The target was the bacterial protein uL22, a component of the large ribosomal subunit. The site was a largely helical surface with neighbouring loop residues, where a hydrophobic patch lay among polar and charged side chains. The binder was a nanobody, numbered here sequentially along its chain rather than by an antibody scheme. All structures and binding effects below were computed, not measured.

Target sequence: MAVKSIGRYVRVSPRKARLVIDMIRGRYVQEALDILRDSPKAVAKTIEKLVRVGIANAENTQDVSDVDTLYIKEAYVDQGPTMKRFRPRAMGRATRIRKRTSHITVILDEKP

Starting nanobody: QVQLVESGGGLVQAGGSLRLSCAASGRTFSIKTMAWFRQAPGKEREFVAAVSNFGFTYYADSVKGRFTISRDNAKNTVFLQMNSLKPEDTAVYYCAASLGYRGRREEEVYNYWGQGTQVTVSS

Here is the predicted structure of the unmutated complex.
Amino acid sequence: MAVKSIGRYVRVSPRKARLVIDMIRGRYVQEALDILRDSPKAVAKTIEKLVRVGIANAENTQDVSDVDTLYIKEAYVDQGPTMKRFRPRAMGRATRIRKRTSHITVILDEKP
Amino acid sequence: QVQLVESGGGLVQAGGSLRLSCAASGRTFSIKTMAWFRQAPGKEREFVAAVSNFGFTYYADSVKGRFTISRDNAKNTVFLQMNSLKPEDTAVYYCAASLGYRGRREEEVYNYWGQGTQVTVSS
């Protein structure tokens, strides 16, 4: 019954992503969507998409006919690769920029 | 604080189609679900269809496959496209709005109601 939705290589630090993920863990999916829509965090749109993909997969592969039974059973963030970039500066200088990424997992299931 | 106005009712022959509209005004930002109910003479009001503000739809078994509920993204307007109409569909159709996402098939969860629009399906 559980349906997994994964966003890999999301350009957000794991700490920032976890702040949003923690707000939706355990909630029914439409309540979670409401929280995500109202969140000012950019990553909330990415997580909303993951939740919506999970709902669609549950409807298509698990014969879930009533979205109201679905909730966020598990949700977590793994650290992805750190991207290293360099930005040229005037006078021969260069700045190394590190951009963290995240792998975001959302698991939906029906409440008993 | 929310007003609902239905339109689009009328007389149609069996097998025909009608499209109902319901426009919400006032403090519409709190509306989570919009729905249609209907009441035939001498019967209790019954659930027809609902749509959440995220676009999830719900239908009574008696109308599934024939009716389609939809919501205008830009406005707080809900539509009910009724196809393959039968005389049994004859009723006053009511638009309703709820502030929640649960119990949407049940009349008591709806906080706001329209005045109703008559649909008559002749044989």

At the start, the nanobody's CDR2 covered the target's hydrophobic Leu33, Ile55 and Val67, while CDR1 and CDR3 reached the acidic Asp34 and Asp68. Each trial mutated the template, meaning the best design so far.

Trial 1, S52A/R102Y, was predicted to impair binding severely. In the template, Ser52 of CDR2 hydrogen-bonded to the target's Gln30, and Arg102 of CDR3 lay against the target's Tyr28. Alanine removed the hydroxyl and tyrosine the positive charge. The variant had no reliable pose, and either mutation could have been responsible.

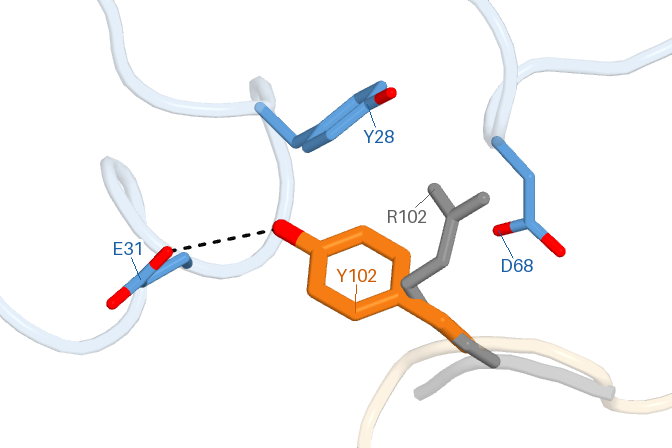
R102Y is shown near the target's Tyr28, Glu31 and Asp68, with the old side chain gray, the new one orange and target residues blue. Each close-up shows one of several predicted models, with close polar atoms joined by dashes; a bond that most other predictions lack is treated as absent in the text.

In trial 2, F54I/Y101N also caused a large predicted loss of binding. Phe54 of CDR2 had rested on the target's Leu33, Asp34 and Arg37, while Tyr101 of CDR3 lay against Gln30 and Asp34 and hydrogen-bonded to the latter. With both rings replaced by shorter side chains, the nanobody could not be placed with confidence.

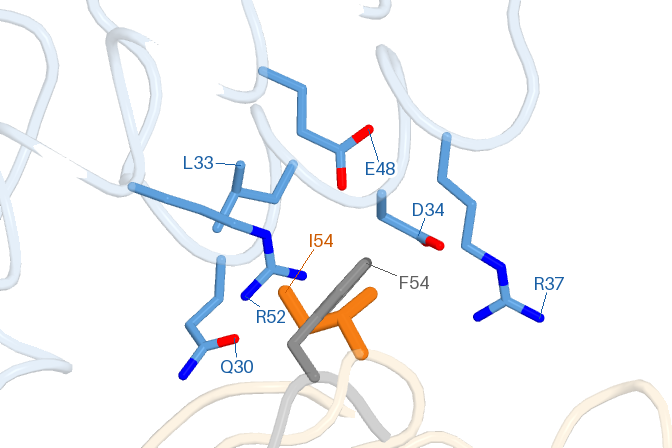
F54I is shown beside the target's Leu33, Asp34 and Arg37.

N53Q/F54I, in trial 3, was predicted to impair binding, though less drastically. Asn53 of CDR2 had only grazed the target's Arg37. Glutamine lengthened that side chain while isoleucine again replaced the neighbouring ring, but without a dependable pose their effects could not be separated.

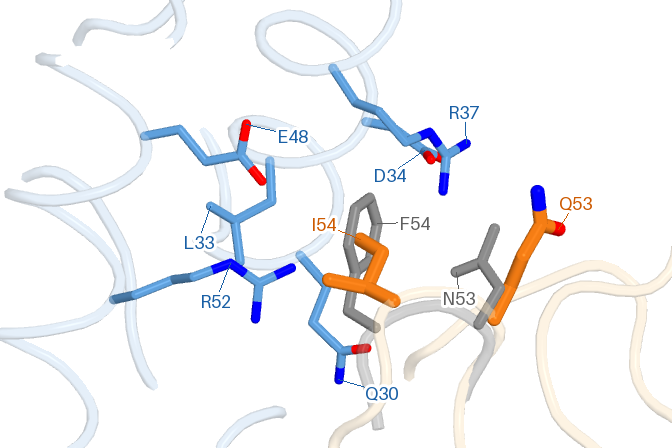
N53Q/F54I is shown with the target's Leu33, Asp34, Arg37 and Arg52.

Trial 4 tested N53D, which was predicted to impair binding sharply. An acid near the target's Arg37 might have seemed complementary, yet no credible complex emerged. Asparagine's faint contact did not explain the loss, although repulsion from the nearby target Asp34 was one possibility.

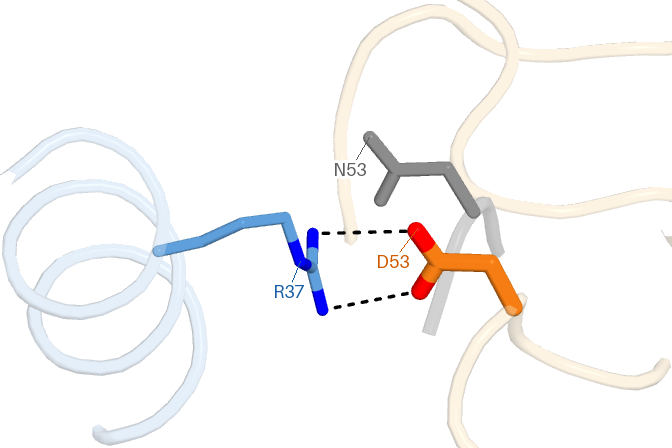
N53D is shown next to the target's Arg37.

For F56V in trial 5, the prediction was greatly impaired binding. Phe56 of CDR2 had covered the target's Leu33, Ile55 and Val67 as well as Gln30. Valine was still hydrophobic but probably too short to span this patch, and the pose became uncertain.

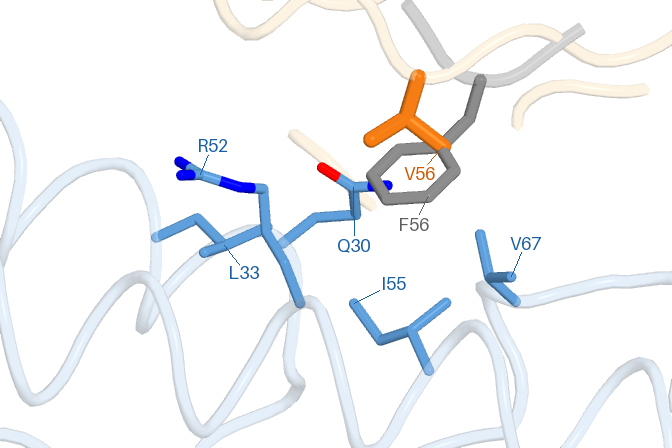
F56V is shown among the target's Gln30, Leu33, Ile55 and Val67.

Trial 6 introduced K32L and was predicted to impair binding heavily. Lys32 of CDR1 had formed a salt bridge with the target's Asp34 while sitting close to the like-charged Arg37. Leucine could offer neither attraction nor repulsion, and no convincing pose remained, suggesting that the salt bridge outweighed the awkward neighbour.

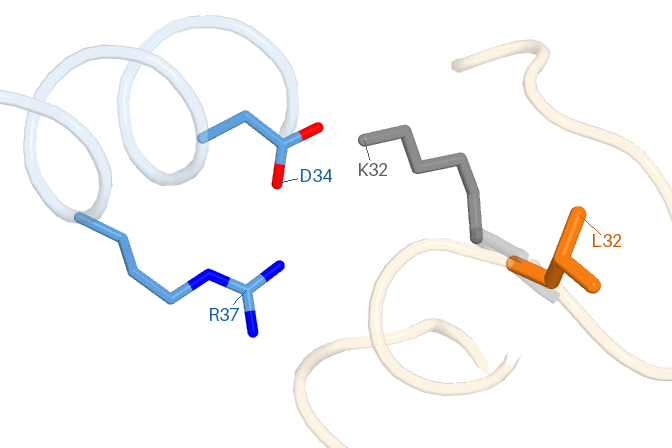
K32L is shown beside the target's Asp34 and Arg37.

With S52Y in trial 7, predicted binding fell steeply. Tyrosine retained a hydroxyl but carried it on a bulky ring, probably too far out to reproduce serine's hydrogen bond to the target's Gln30. The variant could not be positioned reliably.

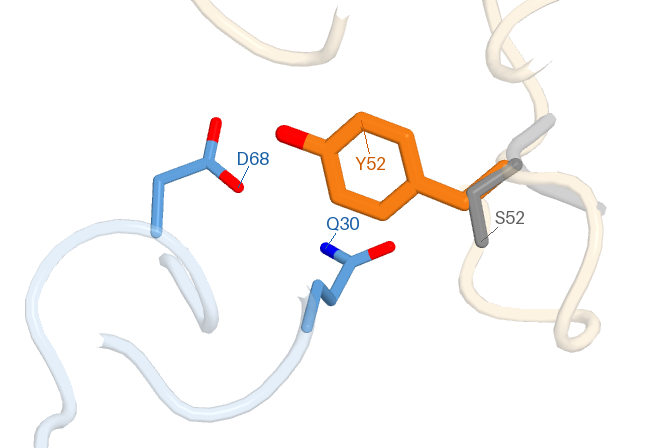
S52Y, laid onto the template's pose, is shown near the target's Gln30 and Asp68.

Trial 8, F56L, was predicted to impair binding substantially and left the pose unresolved. Leucine reached further than valine but still lacked phenylalanine's broad, flat face. The target's patch around Leu33, Ile55 and Val67 appeared to need the right shape as well as hydrophobicity.

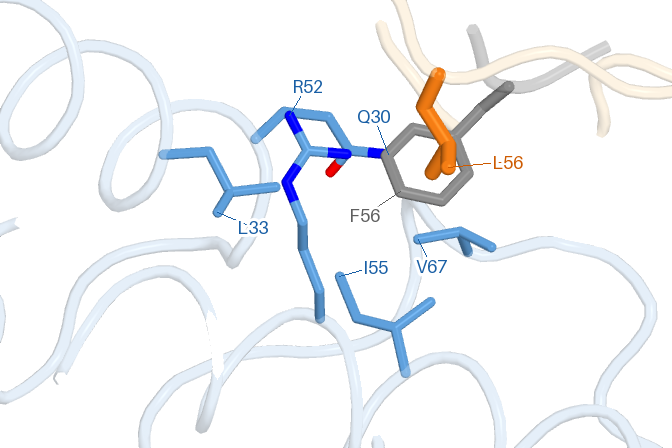
F56L is shown among the target's Gln30, Leu33, Ile55 and Val67.

In trial 9, F54V was predicted to leave binding essentially unchanged. Valine kept contact with the target's Leu33 and Asp34, traded packing on Arg37 for Gln30, and made a backbone hydrogen bond to Arg52. The binder's Asn53 gained a backbone hydrogen bond to Arg37, and Tyr101 reached Glu31. These gains may have offset the missing ring, but the template stayed as it was.

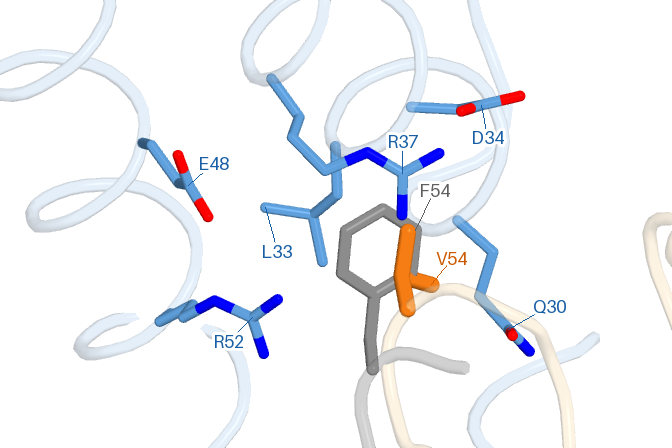
F54V is shown with the target's Gln30, Leu33, Asp34, Arg37 and Arg52.

F54S, in trial 10, was predicted to improve binding and became the template. Serine packed only against the target's Leu33, but it brought the same backbone hydrogen bond to Arg52 and the same gains at the binder's Asn53 and Tyr101 as valine had. The contacts did not explain its advantage, though a polar side chain may have suited the charged surroundings better.

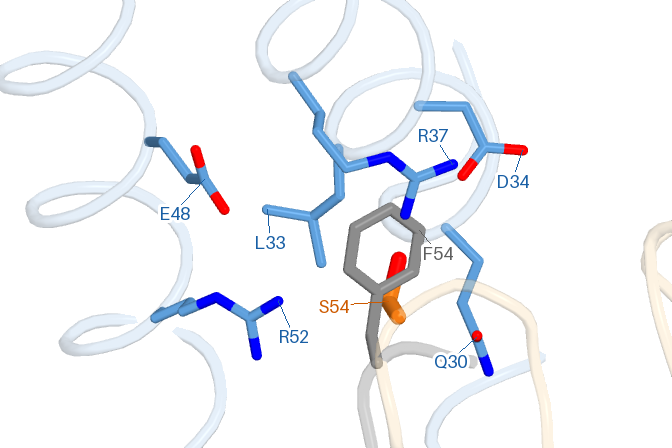
F54S is shown with the target's Leu33, Asp34, Arg37 and Arg52.

Trial 11, Y58F/Y101F, was predicted to impair binding severely relative to this new template. Tyr58 of CDR2 had hydrogen-bonded to the target's Gln30 and Asp68, and Tyr101 to Asp34. Both rings remained but their hydroxyls did not, and the pose became unreliable, suggesting that at least one hydroxyl mattered.

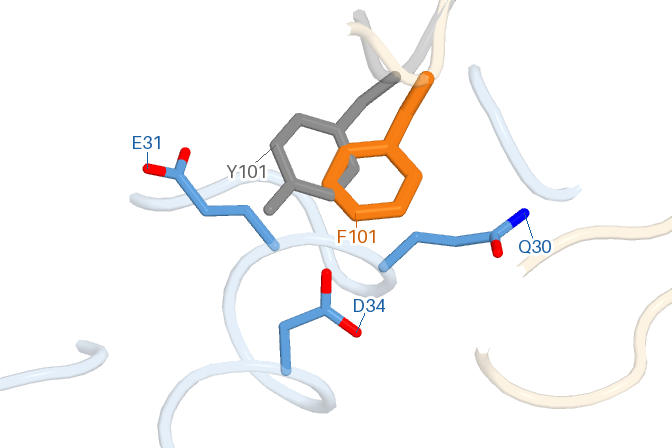
Y101F, laid onto the template's pose, is shown by the target's Gln30, Glu31 and Asp34.

A large impairment of binding was also predicted for S54D/Y58F in trial 12. Replacing Ser54 put a negative charge near the target's Leu33 and Asp34, while the binder's position 58 again lost its hydroxyl. Either could have accounted for the lack of a settled pose.

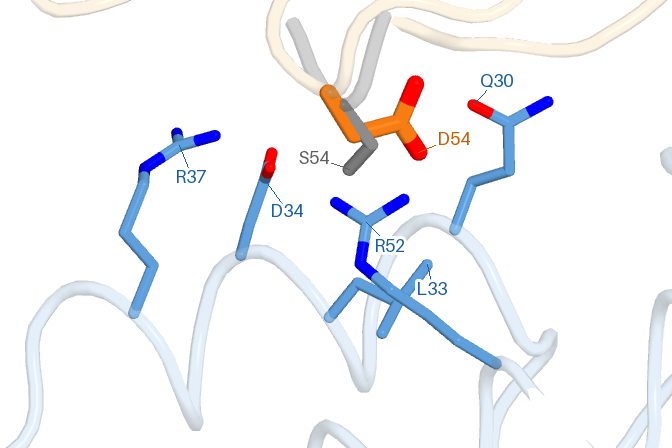
S54D, laid onto the template's pose, is shown near the target's Leu33, Asp34 and Arg52.

Trial 13 combined F56L/G103I and was predicted to impair binding greatly, with no trustworthy pose. Gly103 of CDR3 had just brushed the target's Asp68, and isoleucine added bulk there. Since losing the Phe56 ring to leucine had been damaging alone, little could be inferred about the glycine.

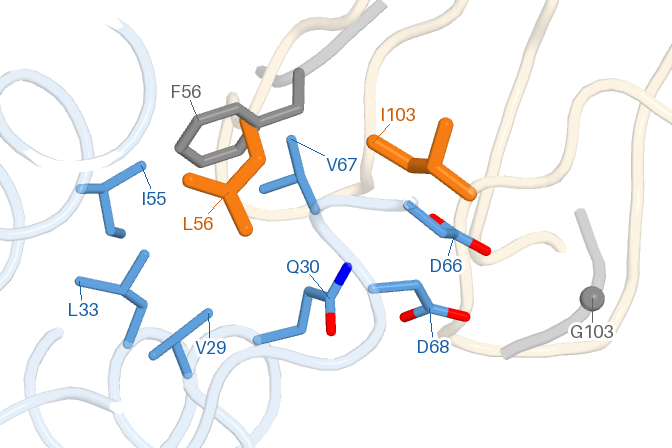
F56L/G103I is shown with the target's Leu33, Ile55, Val67 and Asp68.

In trial 14, S54E/F56N lowered predicted binding drastically. Glutamate brought an acid near the target's Asp34, and asparagine put a small polar group where Phe56 had covered the hydrophobic patch. Both were plausible liabilities, and no clear binding mode was found.

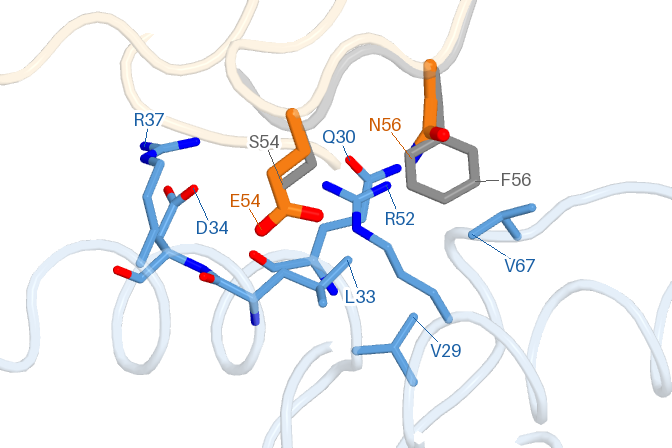
S54E/F56N, laid onto the template's pose, is shown near the target's Leu33, Asp34, Arg52 and Val67.

S54A/Y101I, in trial 15, was predicted to impair binding strongly. Alanine removed the hydroxyl of Ser54. Isoleucine could not supply Tyr101's hydrogen bond to the target's Asp34 and was unlikely to match its packing across Gln30 and Glu31. The uncertain pose left the cause open.

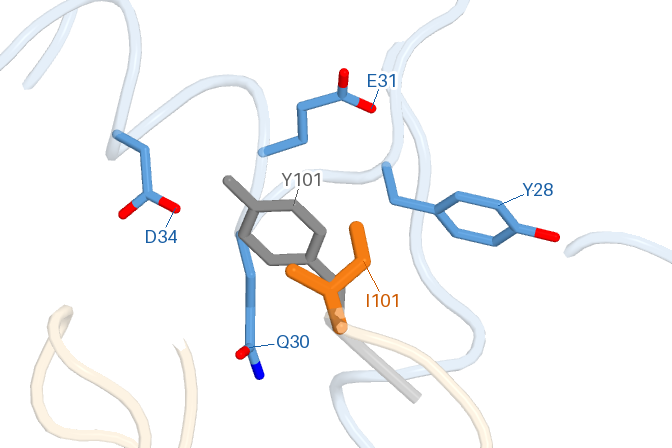
Y101I is shown beside the target's Gln30, Glu31 and Asp34.

Trial 16, S52G/G103F, produced a major predicted impairment and no firm pose. Glycine removed the Ser52 hydroxyl that had bonded to the target's Gln30, while phenylalanine placed a large nonpolar ring near the acidic Asp66 and Asp68. Moving a glycine from one loop to another may also have altered their shapes.

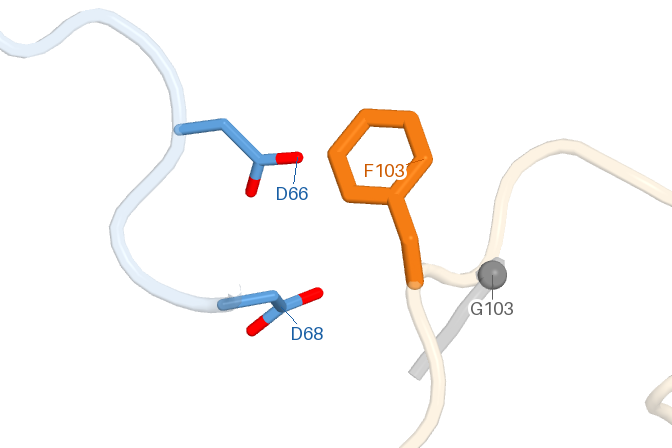
G103F, laid onto the template's pose, is shown near the target's Asp66 and Asp68.

Trial 17, S54H/L99E, was predicted to improve binding greatly, and both mutations entered the template. Where serine had packed only on the target's Leu33, histidine lay against Gln30, Leu33 and Asp34. It hydrogen-bonded to the backbone of Gln30 and Asp34 and to the Asp34 side chain, and kept the backbone bond to Arg52. Position 99 of CDR3 made no lasting target contact as either leucine or glutamate.

Elsewhere, the binder's Asn53 exchanged its backbone bond to Arg37 for a hydrogen bond to Asp34, and Arg102 traded a hydrogen bond to Tyr28 for a salt bridge with Glu31. Tyr58 lost its packing on Asp68, and Lys32 again came close to Arg37. The contacts pointed toward histidine, but an indirect contribution from Glu99 could not be excluded.

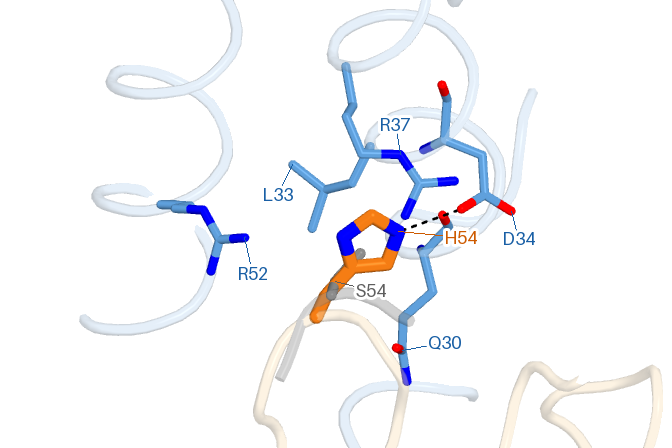
S54H is shown with the target's Gln30, Leu33, Asp34 and Arg52.

In trial 18, H54T was predicted to impair binding sharply. Threonine hydrogen-bonded to the target's Gln30 and retained the Leu33 and Arg52 contacts, but lost Asp34. The binder's Arg102 and Arg104 lost salt bridges to Glu31 and Asp66, respectively. Asn53 regained its bond to Arg37 and Lys32 moved clear of that arginine, without making up the difference. With Glu99 held constant, this supported a real contribution from histidine, probably because its ring could both pack and hydrogen-bond.

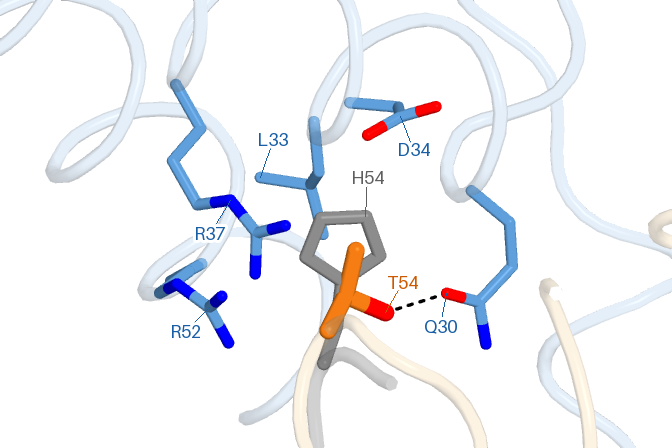
H54T is shown with the target's Gln30, Leu33, Asp34 and Arg52.

F56Y, in trial 19, was predicted to impair binding severely. The nanobody shifted, Tyr56 held no steady contact with the target, and Tyr58 lost its hydrogen bonds to Gln30 and Asp68. The hydrophobic patch that had accommodated phenylalanine apparently lacked room or a partner for the added hydroxyl.

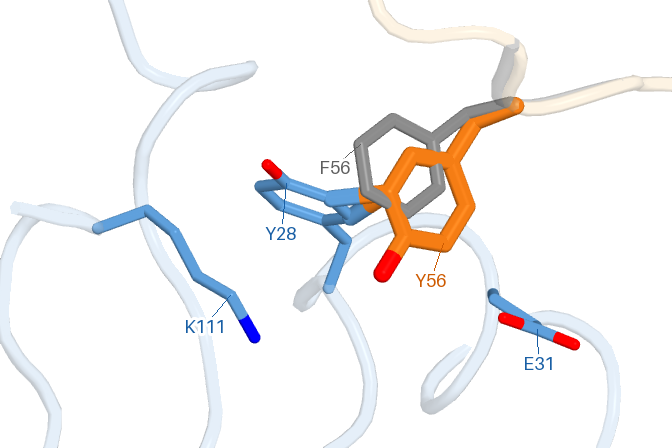
F56Y is shown with the old binder laid onto the new pose, near the target's Tyr28, Glu31 and Lys111.

The best design was that of trial 17, carrying F54H/L99E relative to the start. Its interface was modelled with confidence, and it was predicted to bind far better than the starting nanobody.

Final nanobody: QVQLVESGGGLVQAGGSLRLSCAASGRTFSIKTMAWFRQAPGKEREFVAAVSNHGFTYYADSVKGRFTISRDNAKNTVFLQMNSLKPEDTAVYYCAASEGYRGRREEEVYNYWGQGTQVTVSS

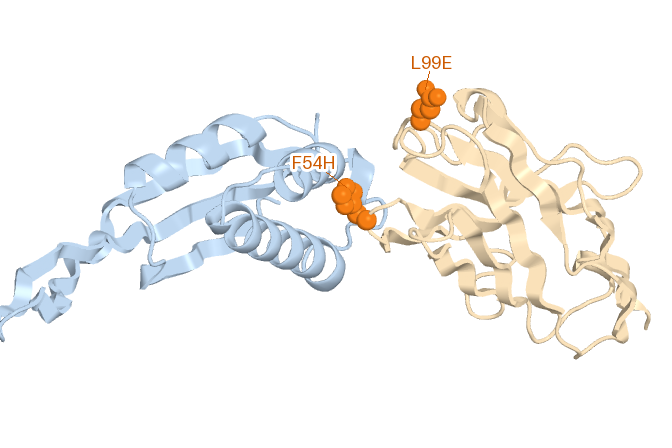
The final complex is shown with the target pale blue, the binder pale orange and the side chains that differ from the start as orange spheres.

Overall, the predictions favored a nonpolar ring on the target's hydrophobic patch, surrounded by polar contacts. The binder's Phe56 covered Leu33, Ile55 and Val67, and both smaller aliphatic residues and tyrosine were disfavored there. Position 54 did best with histidine, which combined packing with hydrogen bonds around Gln30 and Asp34. The target's Asp34 also drew on the binder's Lys32, Asn53 and Tyr101, while Gln30 paired with the small Ser52 and with Tyr58. Arg102 and Arg104 supplied positive charge for Glu31, Asp66 and Asp68.

The predictions argued against removing the charge at binder position 32, adding a bulky ring at 52 or placing an acid at 53. On weaker evidence from paired mutations, they also favored keeping the hydroxyls of Tyr58 and Tyr101, and avoiding acids at 54 and bulk at 103.